The binder covers a mostly helical surface of a response regulator receiver protein from Pedobacter. A glycine-rich loop leads into a helix with exposed hydrophobic side chains, next to a second, more charged helix.

Target sequence: MQVIEILIVGTNKPILATIERLINKEGQWVATLSYSVKEATSICLEKDFGLLLIGAGLGEDEEVALKQQIAILRPKLPVVKHYGGGSGLLFAEIYQALATS

The starting design is a minibinder of 92 residues: SRVLRQSRRLFLRTVRALRREFLRILRESGGRNPRRAQLRFIRFFIRTIKRRREEFERIAEENGAHPDDVLEAYGDLLNQIDLFYVRAIMAQ

Folding the sequences together gives this model.
Amino acid sequence: MQVIEILIVGTNKPILATIERLINKEGQWVATLSYSVKEATSICLEKDFGLLLIGAGLGEDEEVALKQQIAILRPKLPVVKHYGGGSGLLFAEIYQALATS
Amino acid sequence: SRVLRQSRRLFLRTVRALRREFLRILRESGGRNPRRAQLRFIRFFIRTIKRRREEFERIAEENGAHPDDVLEAYGDLLNQIDLFYVRAIMAQ
């Protein structure tokens, strides 16, 4: 079974840590945290990911900038925003994104 | 309180909807196309949970309550139920 790497981007460190723990417990996924648009794009230059997950804390302009930069850098990388709502919704959002990419 | 009763009714209705759709998809999947059945349920699940969130926020607002106060009573159980259905469909 191929393990899928998920890059998480946001500025709310406690929320991002919770998402990381939830993802890493699943065995089929592994999470990498990043705390800014600049950090996330730097990581994407060096490493392949199956999904970029926008967590908490980015402003609307930062989310737009991130999506635009990722579309250029990694055009096939799905970008999904987690709107909150618990681990069930988080996992469903991940499954949906991976299945439709 | 009224906000708790209204929230409980919403949550029970949502759980029943998830159960009904899960069982319907299991019957339809009969071993033919499990990936299609999984994706269909996941789309229904995401739509249903987001609608629950929207309606729950409206119930809290209408009663002058903060959503976190209501979630203290039900949040852990709802999370367990939500996660059960996502994991159950993905195990198919």

The binder meets the target with its second and third helices. All structures and outcomes here come from computation, and none has been measured. Each mutant is built on the current lead, initially the starting design, and compared with it.

In the binder, Ile42 rests on target Ala92 and Gln96, Asn79 hydrogen-bonds to the backbone of target Ser87, and Val86 covers target Gly88, Phe91 and Tyr95. What do Ile42Arg, Asn79His and Val86Asn do together?

Prediction: Predicted affinity falls sharply, and no reliable binding arrangement emerges. Putting polar groups into hydrophobic contacts is a likely cause.

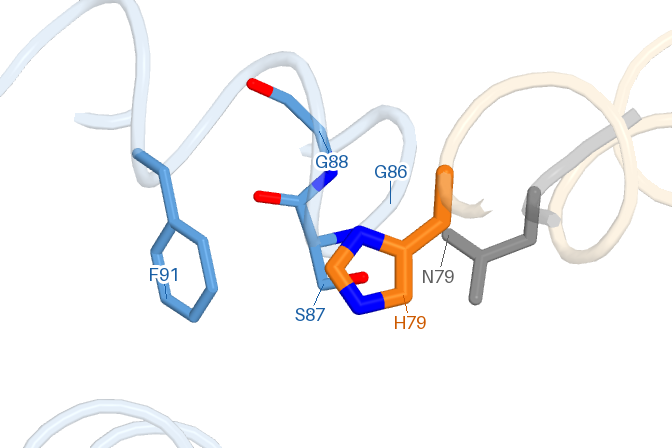
Asn79His overlaid on the earlier pose near target Ser87 and Phe91, with the old side chain gray, the new one orange and target residues blue. These views use one predicted model apiece and draw its polar contacts as dashes; the description keeps to bonds found in a majority of the models.

Binder Arg43 grazes target Gln96, Arg53 hydrogen-bonds to the backbone of target Tyr83 and Gly84, and Met90 lies against target Tyr95. How does a mutant with Arg43Thr, Arg53Thr and Met90Tyr compare?

Prediction: It is expected to be a much weaker binder and cannot be placed with confidence. Threonine may be too short to reach the loop, though any of the substitutions could be responsible.

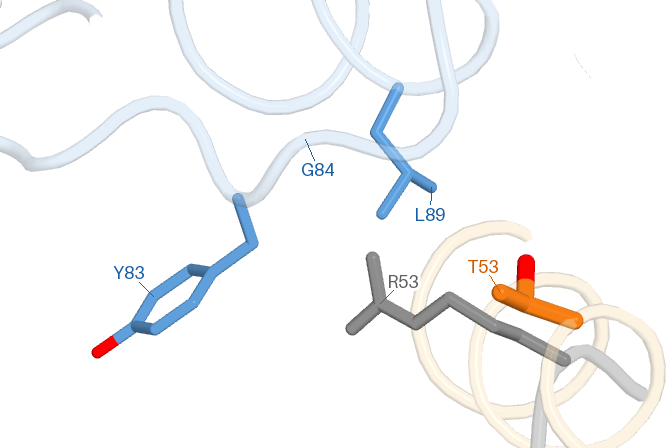
Arg53Thr beside target Tyr83, Gly84 and Leu89.

Binder Phe45 sits on target Gly88 and Ala92, while His66, in a binder loop, has no lasting contact. What follows from Phe45Tyr and His66Asp?

Prediction: Predicted affinity rises, and this mutant becomes the current lead. Tyr45 stays on target Ala92 and hydrogen-bonds to the Gly88 backbone. The binder shifts, bringing its Gln38 and Ile42 to target Tyr95 and its Lys50 to target Leu89. The added hydroxyl plausibly helps because glycine leaves its backbone accessible.

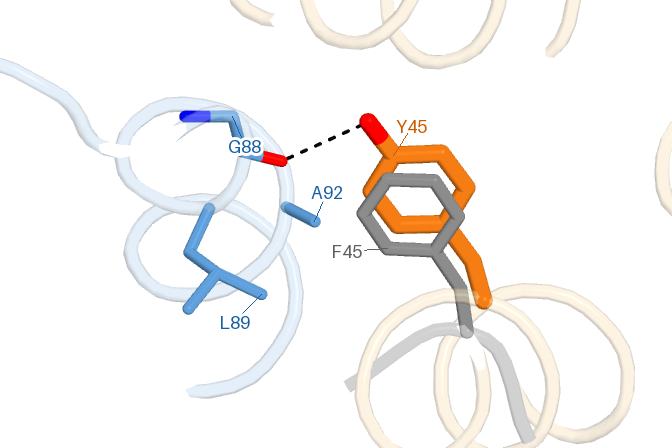
Phe45Tyr with target Gly88, Leu89 and Ala92.

Binder Arg53 now touches target Ser87 and hydrogen-bonds to its backbone, whereas binder Asp76 has no regular partner. What about Arg53Asp with Asp76Glu?

Prediction: The pair is predicted to diminish binding greatly. Neither new residue holds a contact, and the binder moves, breaking the hydrogen bonds of its Gln38 and Tyr45. In this setting, Arg53 may have been steadying the pose.

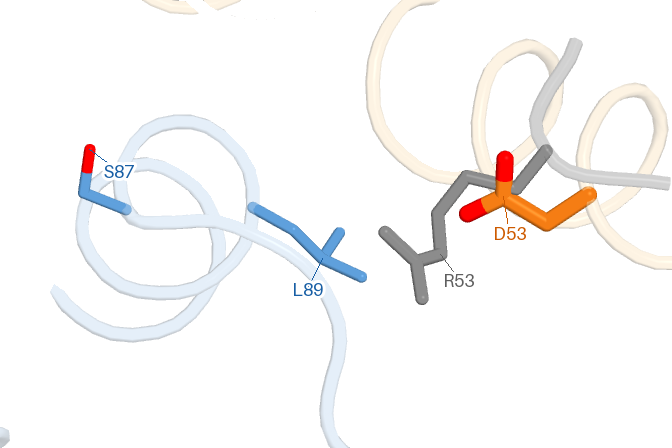
Arg53Asp near target Ser87 and Leu89.

Binder Leu83 touches target Phe91, and binder Val86 nestles among target Trp29, Phe91, Ala92 and Tyr95. How do Leu83Met and Val86Leu fare?

Prediction: Predicted affinity decreases steeply. Both new side chains reach target Gly88 and keep Phe91, but the shifted binder loses hydrogen bonds from its Gln38, Tyr45 and Arg53. The longer side chains may push it out of register.

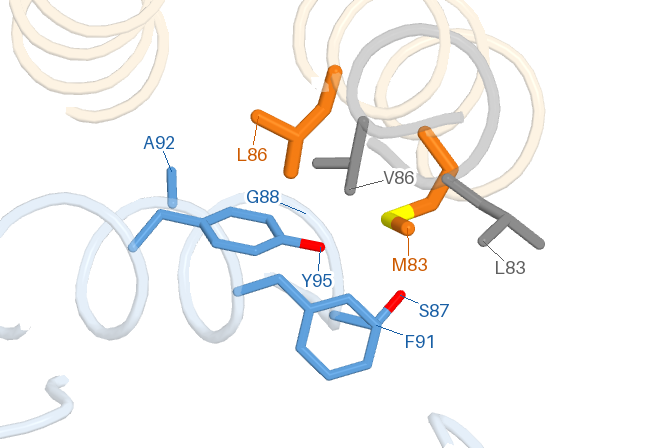
Val86Leu and Leu83Met near target Gly88, Phe91 and Tyr95, with the old binder overlaid on the new pose.

Binder Lys50 leans on target Leu89, and binder Arg53 still holds target Ser87. What is the effect of Lys50Phe and Arg53Thr?

Prediction: A far weaker binder is expected, with no dependable pose. Losing the loop hydrogen bond without compensation may matter, as may the ring's bulk.

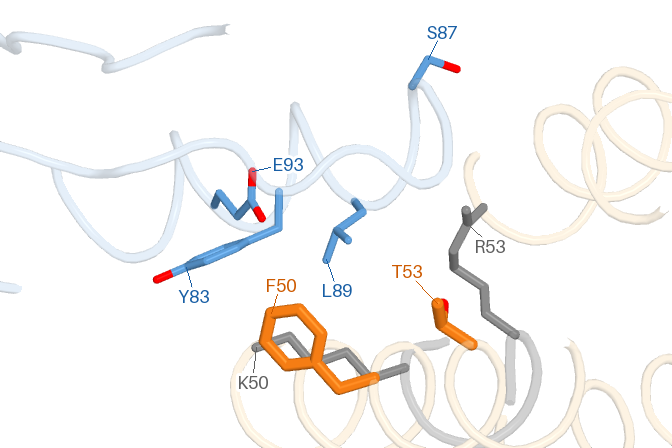
Lys50Phe and Arg53Thr beside target Ser87, Leu89 and Glu93.

Binder Arg35 touches target Ala99 and hydrogen-bonds to its backbone, while binder Asp82 bonds to the target backbone from Leu89 through Ala92. What happens with Arg35Asp and Asp82Met?

Prediction: Predicted affinity increases, and both substitutions are carried forward. Asp35 has no stable contact, while Met82 lies on target Phe91, Ala92 and Tyr95. The binder resettles, and its Asn79 gains a hydrogen bond to the backbone of target Phe91. Burying a nonpolar side chain instead of a charge probably outweighs the lost hydrogen bonds.

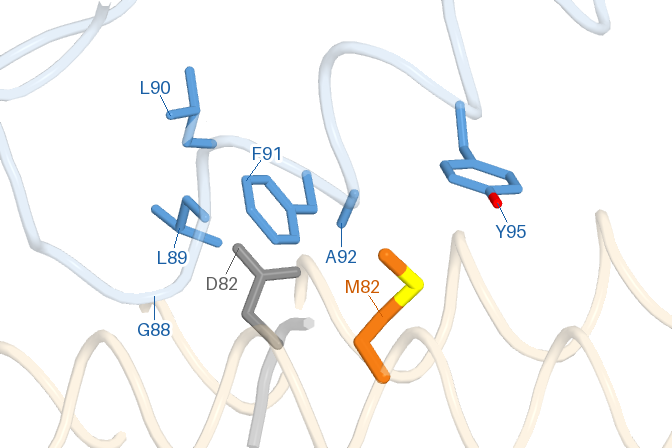
Asp82Met with target Leu89, Phe91, Ala92 and Tyr95.

Binder Ile42 contacts target Ala92, Tyr95 and Gln96, while binder Gln38 and Asp76 only brush target Tyr95 and Leu22, respectively. Where do Gln38Thr, Ile42Tyr and Asp76Ile take the design?

Prediction: Predicted affinity falls a long way, and the placement becomes uncertain. Tyrosine may be too large for the space isoleucine fills.

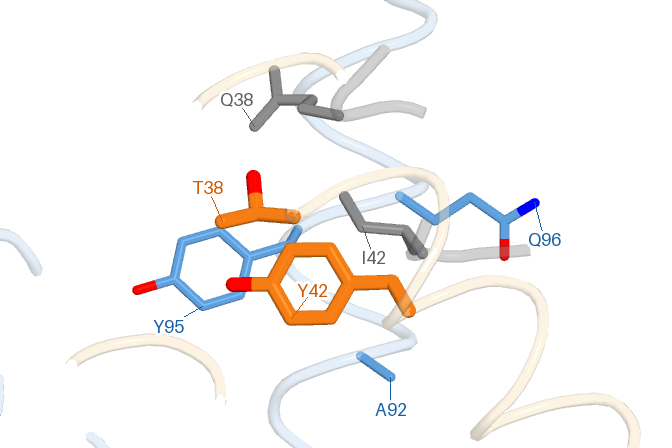
Ile42Tyr and Gln38Thr near target Ala92, Tyr95 and Gln96.

Binder Tyr45 lies over target Gly88 and Ala92 with its backbone hydrogen bond, and binder Asp76 skims target Leu22. What comes of Tyr45Thr and Asp76Met?

Prediction: They are predicted to diminish binding severely, leaving no trustworthy pose. Threonine has a hydroxyl but presumably lacks the reach to stand in for tyrosine.

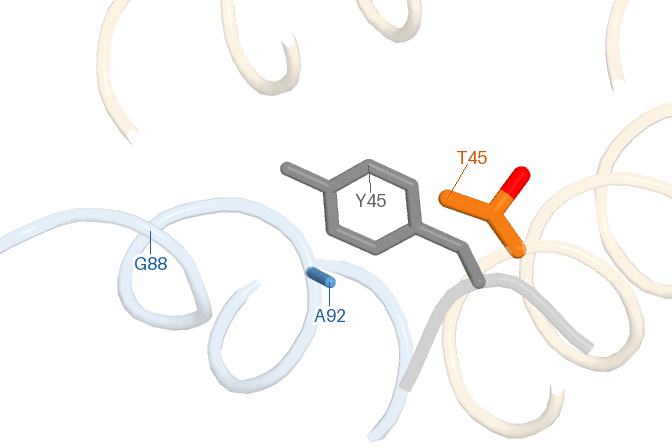
Tyr45Thr beside target Gly88 and Ala92.

Binder Ile46 meets target Leu89, Ala92 and Gln96, and binder Leu83 meets target Phe91 and Tyr95. How does the interface respond to Ile46Trp and Leu83Phe?

Prediction: Predicted affinity decreases greatly, and the complex is poorly defined. These already packed sites may lack room for rigid rings.

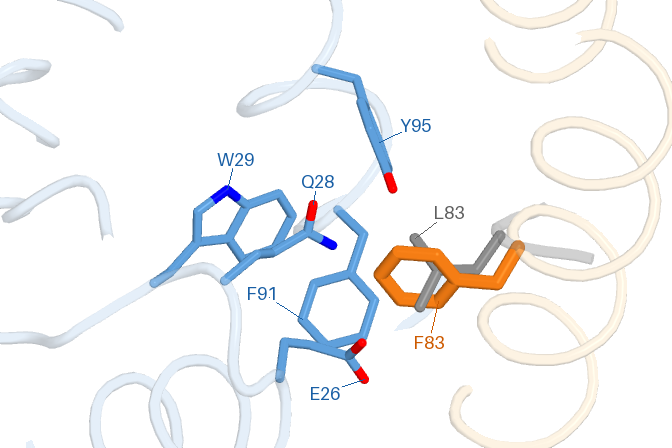
Leu83Phe among target Glu26, Trp29, Phe91 and Tyr95.

Binder Ile42 and Tyr45 share target Ala92, with the former also reaching Tyr95 and Gln96 and the latter Gly88. What do Ile42Leu and Tyr45Arg bring?

Prediction: This mutant is expected to be a much weaker binder, and no convincing arrangement appears. One plausible cost is burying arginine's charge where the ring sat.

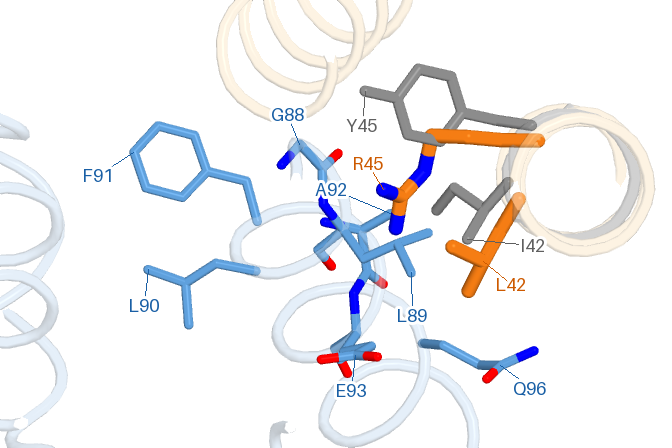
Ile42Leu and Tyr45Arg overlaid on the earlier pose near target Gly88, Ala92 and Gln96.

Binder Tyr45 bonds to target Gly88, and binder Ile46 spans target Leu89, Ala92 and Gln96. How do Tyr45Phe and Ile46Leu compare?

Prediction: Predicted affinity falls. Phe45 keeps only target Ala92, and Leu46 loses target Gln96. New hydrogen bonds from binder Glu72 to target Ser87 apparently do not make up for the missing hydroxyl and altered branching.

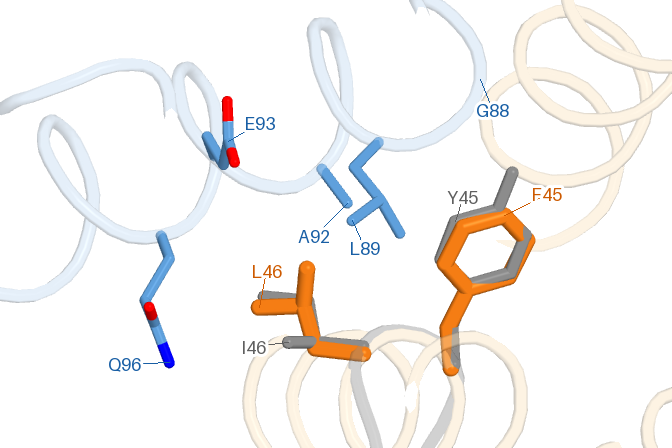
Ile46Leu and Tyr45Phe with target Gly88, Leu89, Ala92 and Gln96.

Binder Arg53 now only grazes target Ser87 and Leu89, binder Asp76 brushes target Leu22, and binder Met82 covers target Phe91, Ala92 and Tyr95. What results from Arg53Asp, Asp76Glu and Met82Phe?

Prediction: The set is predicted to boost binding, making this mutant the current lead. Asp53 hydrogen-bonds to target Ser87, and Phe82 keeps methionine's partners. Glu76 rests on target Leu22 and forms salt bridges with Arg21 and Lys25, while binder Glu72 also pairs with that arginine. Glutamate's extra reach and a ring against the aromatic patch may both contribute. Arg53Asp and Asp76Glu fared badly together earlier, so their value seems to depend on the pose and on neighbours such as binder position 82.

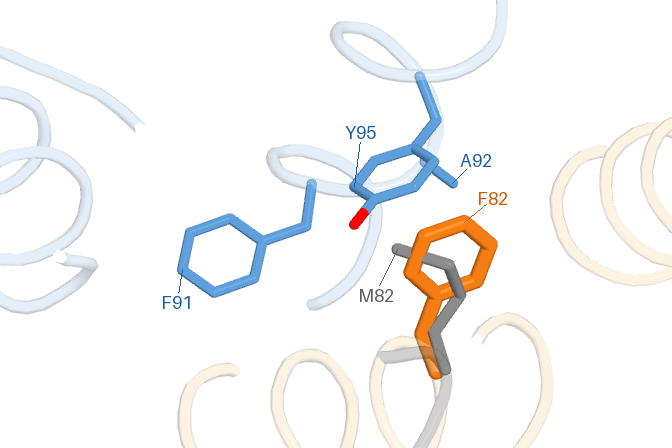
Met82Phe against target Phe91, Ala92 and Tyr95.

Binder Ile49 touches target Gly88 and Leu89, binder Phe82 covers the aromatic patch, and binder Arg87 forms a salt bridge with target Glu26. What about Ile49His, Phe82Met and Arg87Tyr?

Prediction: Predicted affinity falls sharply. His49 keeps the same partners, but Met82 misses target Tyr95, and Tyr87 trades the salt bridge for a hydrogen bond to target Gln28. Binder Asp53 also releases target Ser87. Thinner packing and the lost charge pair probably add up.

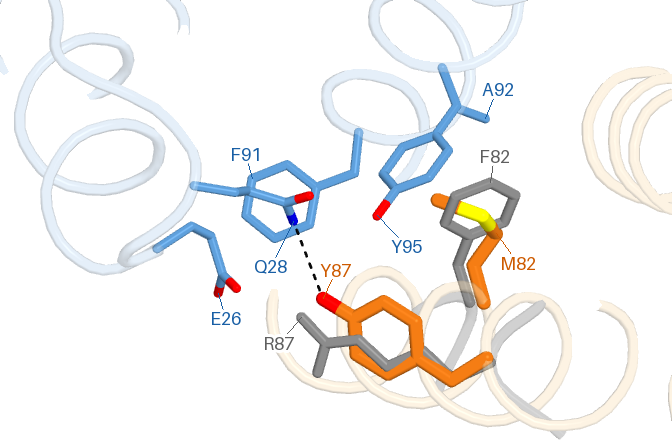
Phe82Met and Arg87Tyr near target Glu26, Gln28, Phe91 and Tyr95.

Binder Glu72 pairs with target Arg21, and binder Gly75 lightly touches the target loop from Gly86 to Gly88. What do Glu72Thr and Gly75Leu do?

Prediction: A weaker binder is expected. Leu75 reaches target Leu22 and Ser87, but Thr72 finds no partner and binder Asp53 loses its hydrogen bond. The added packing seems worth less than the polar contacts given up.

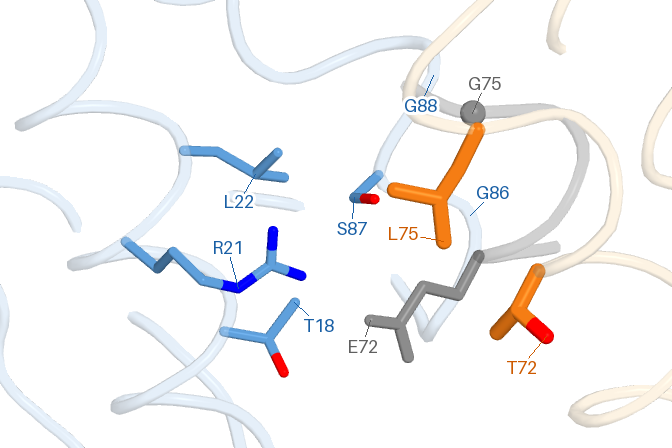
Gly75Leu and Glu72Thr beside target Arg21, Leu22 and Ser87.

Target Gly88 hydrogen-bonds with binder Tyr45 and just meets binder Leu78, while target Tyr95 supports binder Val86. How do Tyr45Phe, Leu78Phe and Val86Arg fare?

Prediction: Predicted affinity decreases. Phe78 settles on target Gly88 and Arg86 stays on target Tyr95, but Phe45 cannot make the backbone hydrogen bond. That loss is again a likely contributor, though it is never tested alone.

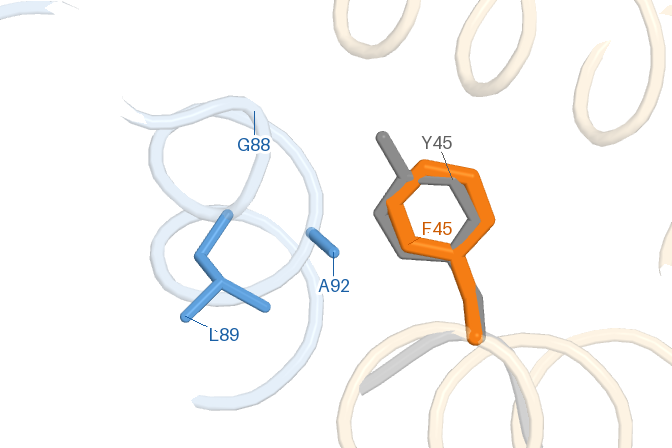
Tyr45Phe with target Gly88, Leu89 and Ala92.

The best design overall carries Arg35Asp, Phe45Tyr, Arg53Asp, His66Asp, Asp76Glu and Asp82Phe relative to the start, and its predicted affinity is far higher.

Its sequence: SRVLRQSRRLFLRTVRALRREFLRILRESGGRNPDRAQLRFIRFYIRTIKRRDEEFERIAEENGADPDDVLEAYGELLNQIFLFYVRAIMAQ

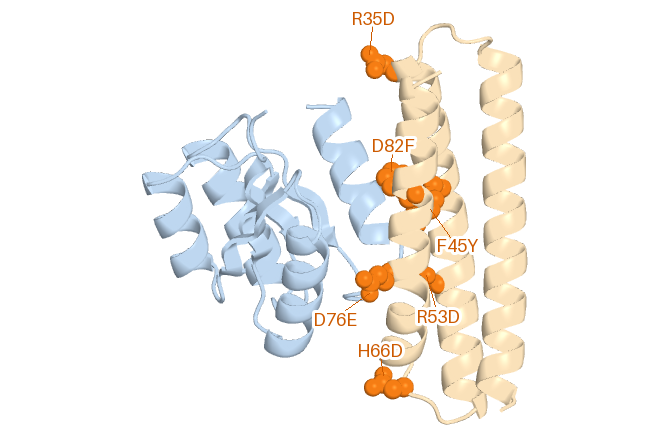
The whole final complex, with the target pale blue, the binder pale orange and side chains that differ from the start as orange spheres.

The predictions favor a closely fitted hydrophobic core, although every mutant combines substitutions and individual roles remain inferences. On the binder's second helix, that means isoleucines at 42, 46 and 49 along the target helix from Leu89 to Gln96, with binder Tyr45 bonding to the backbone of target Gly88. On its third helix, phenylalanine at 82, leucine at 83 and valine at 86 suit the patch around target Phe91 and Tyr95.

Around this core, the predictions favor matched polar partners: binder Asp53 and Asn79 for target Ser87, binder Glu72 and Glu76 for the basic patch of target Arg21 and Lys25, and binder Arg87 for target Glu26. They disfavor charges in the core, loss of tyrosine at binder position 45, and bulkier or differently branched side chains at binder positions 42, 46, 83 and 86.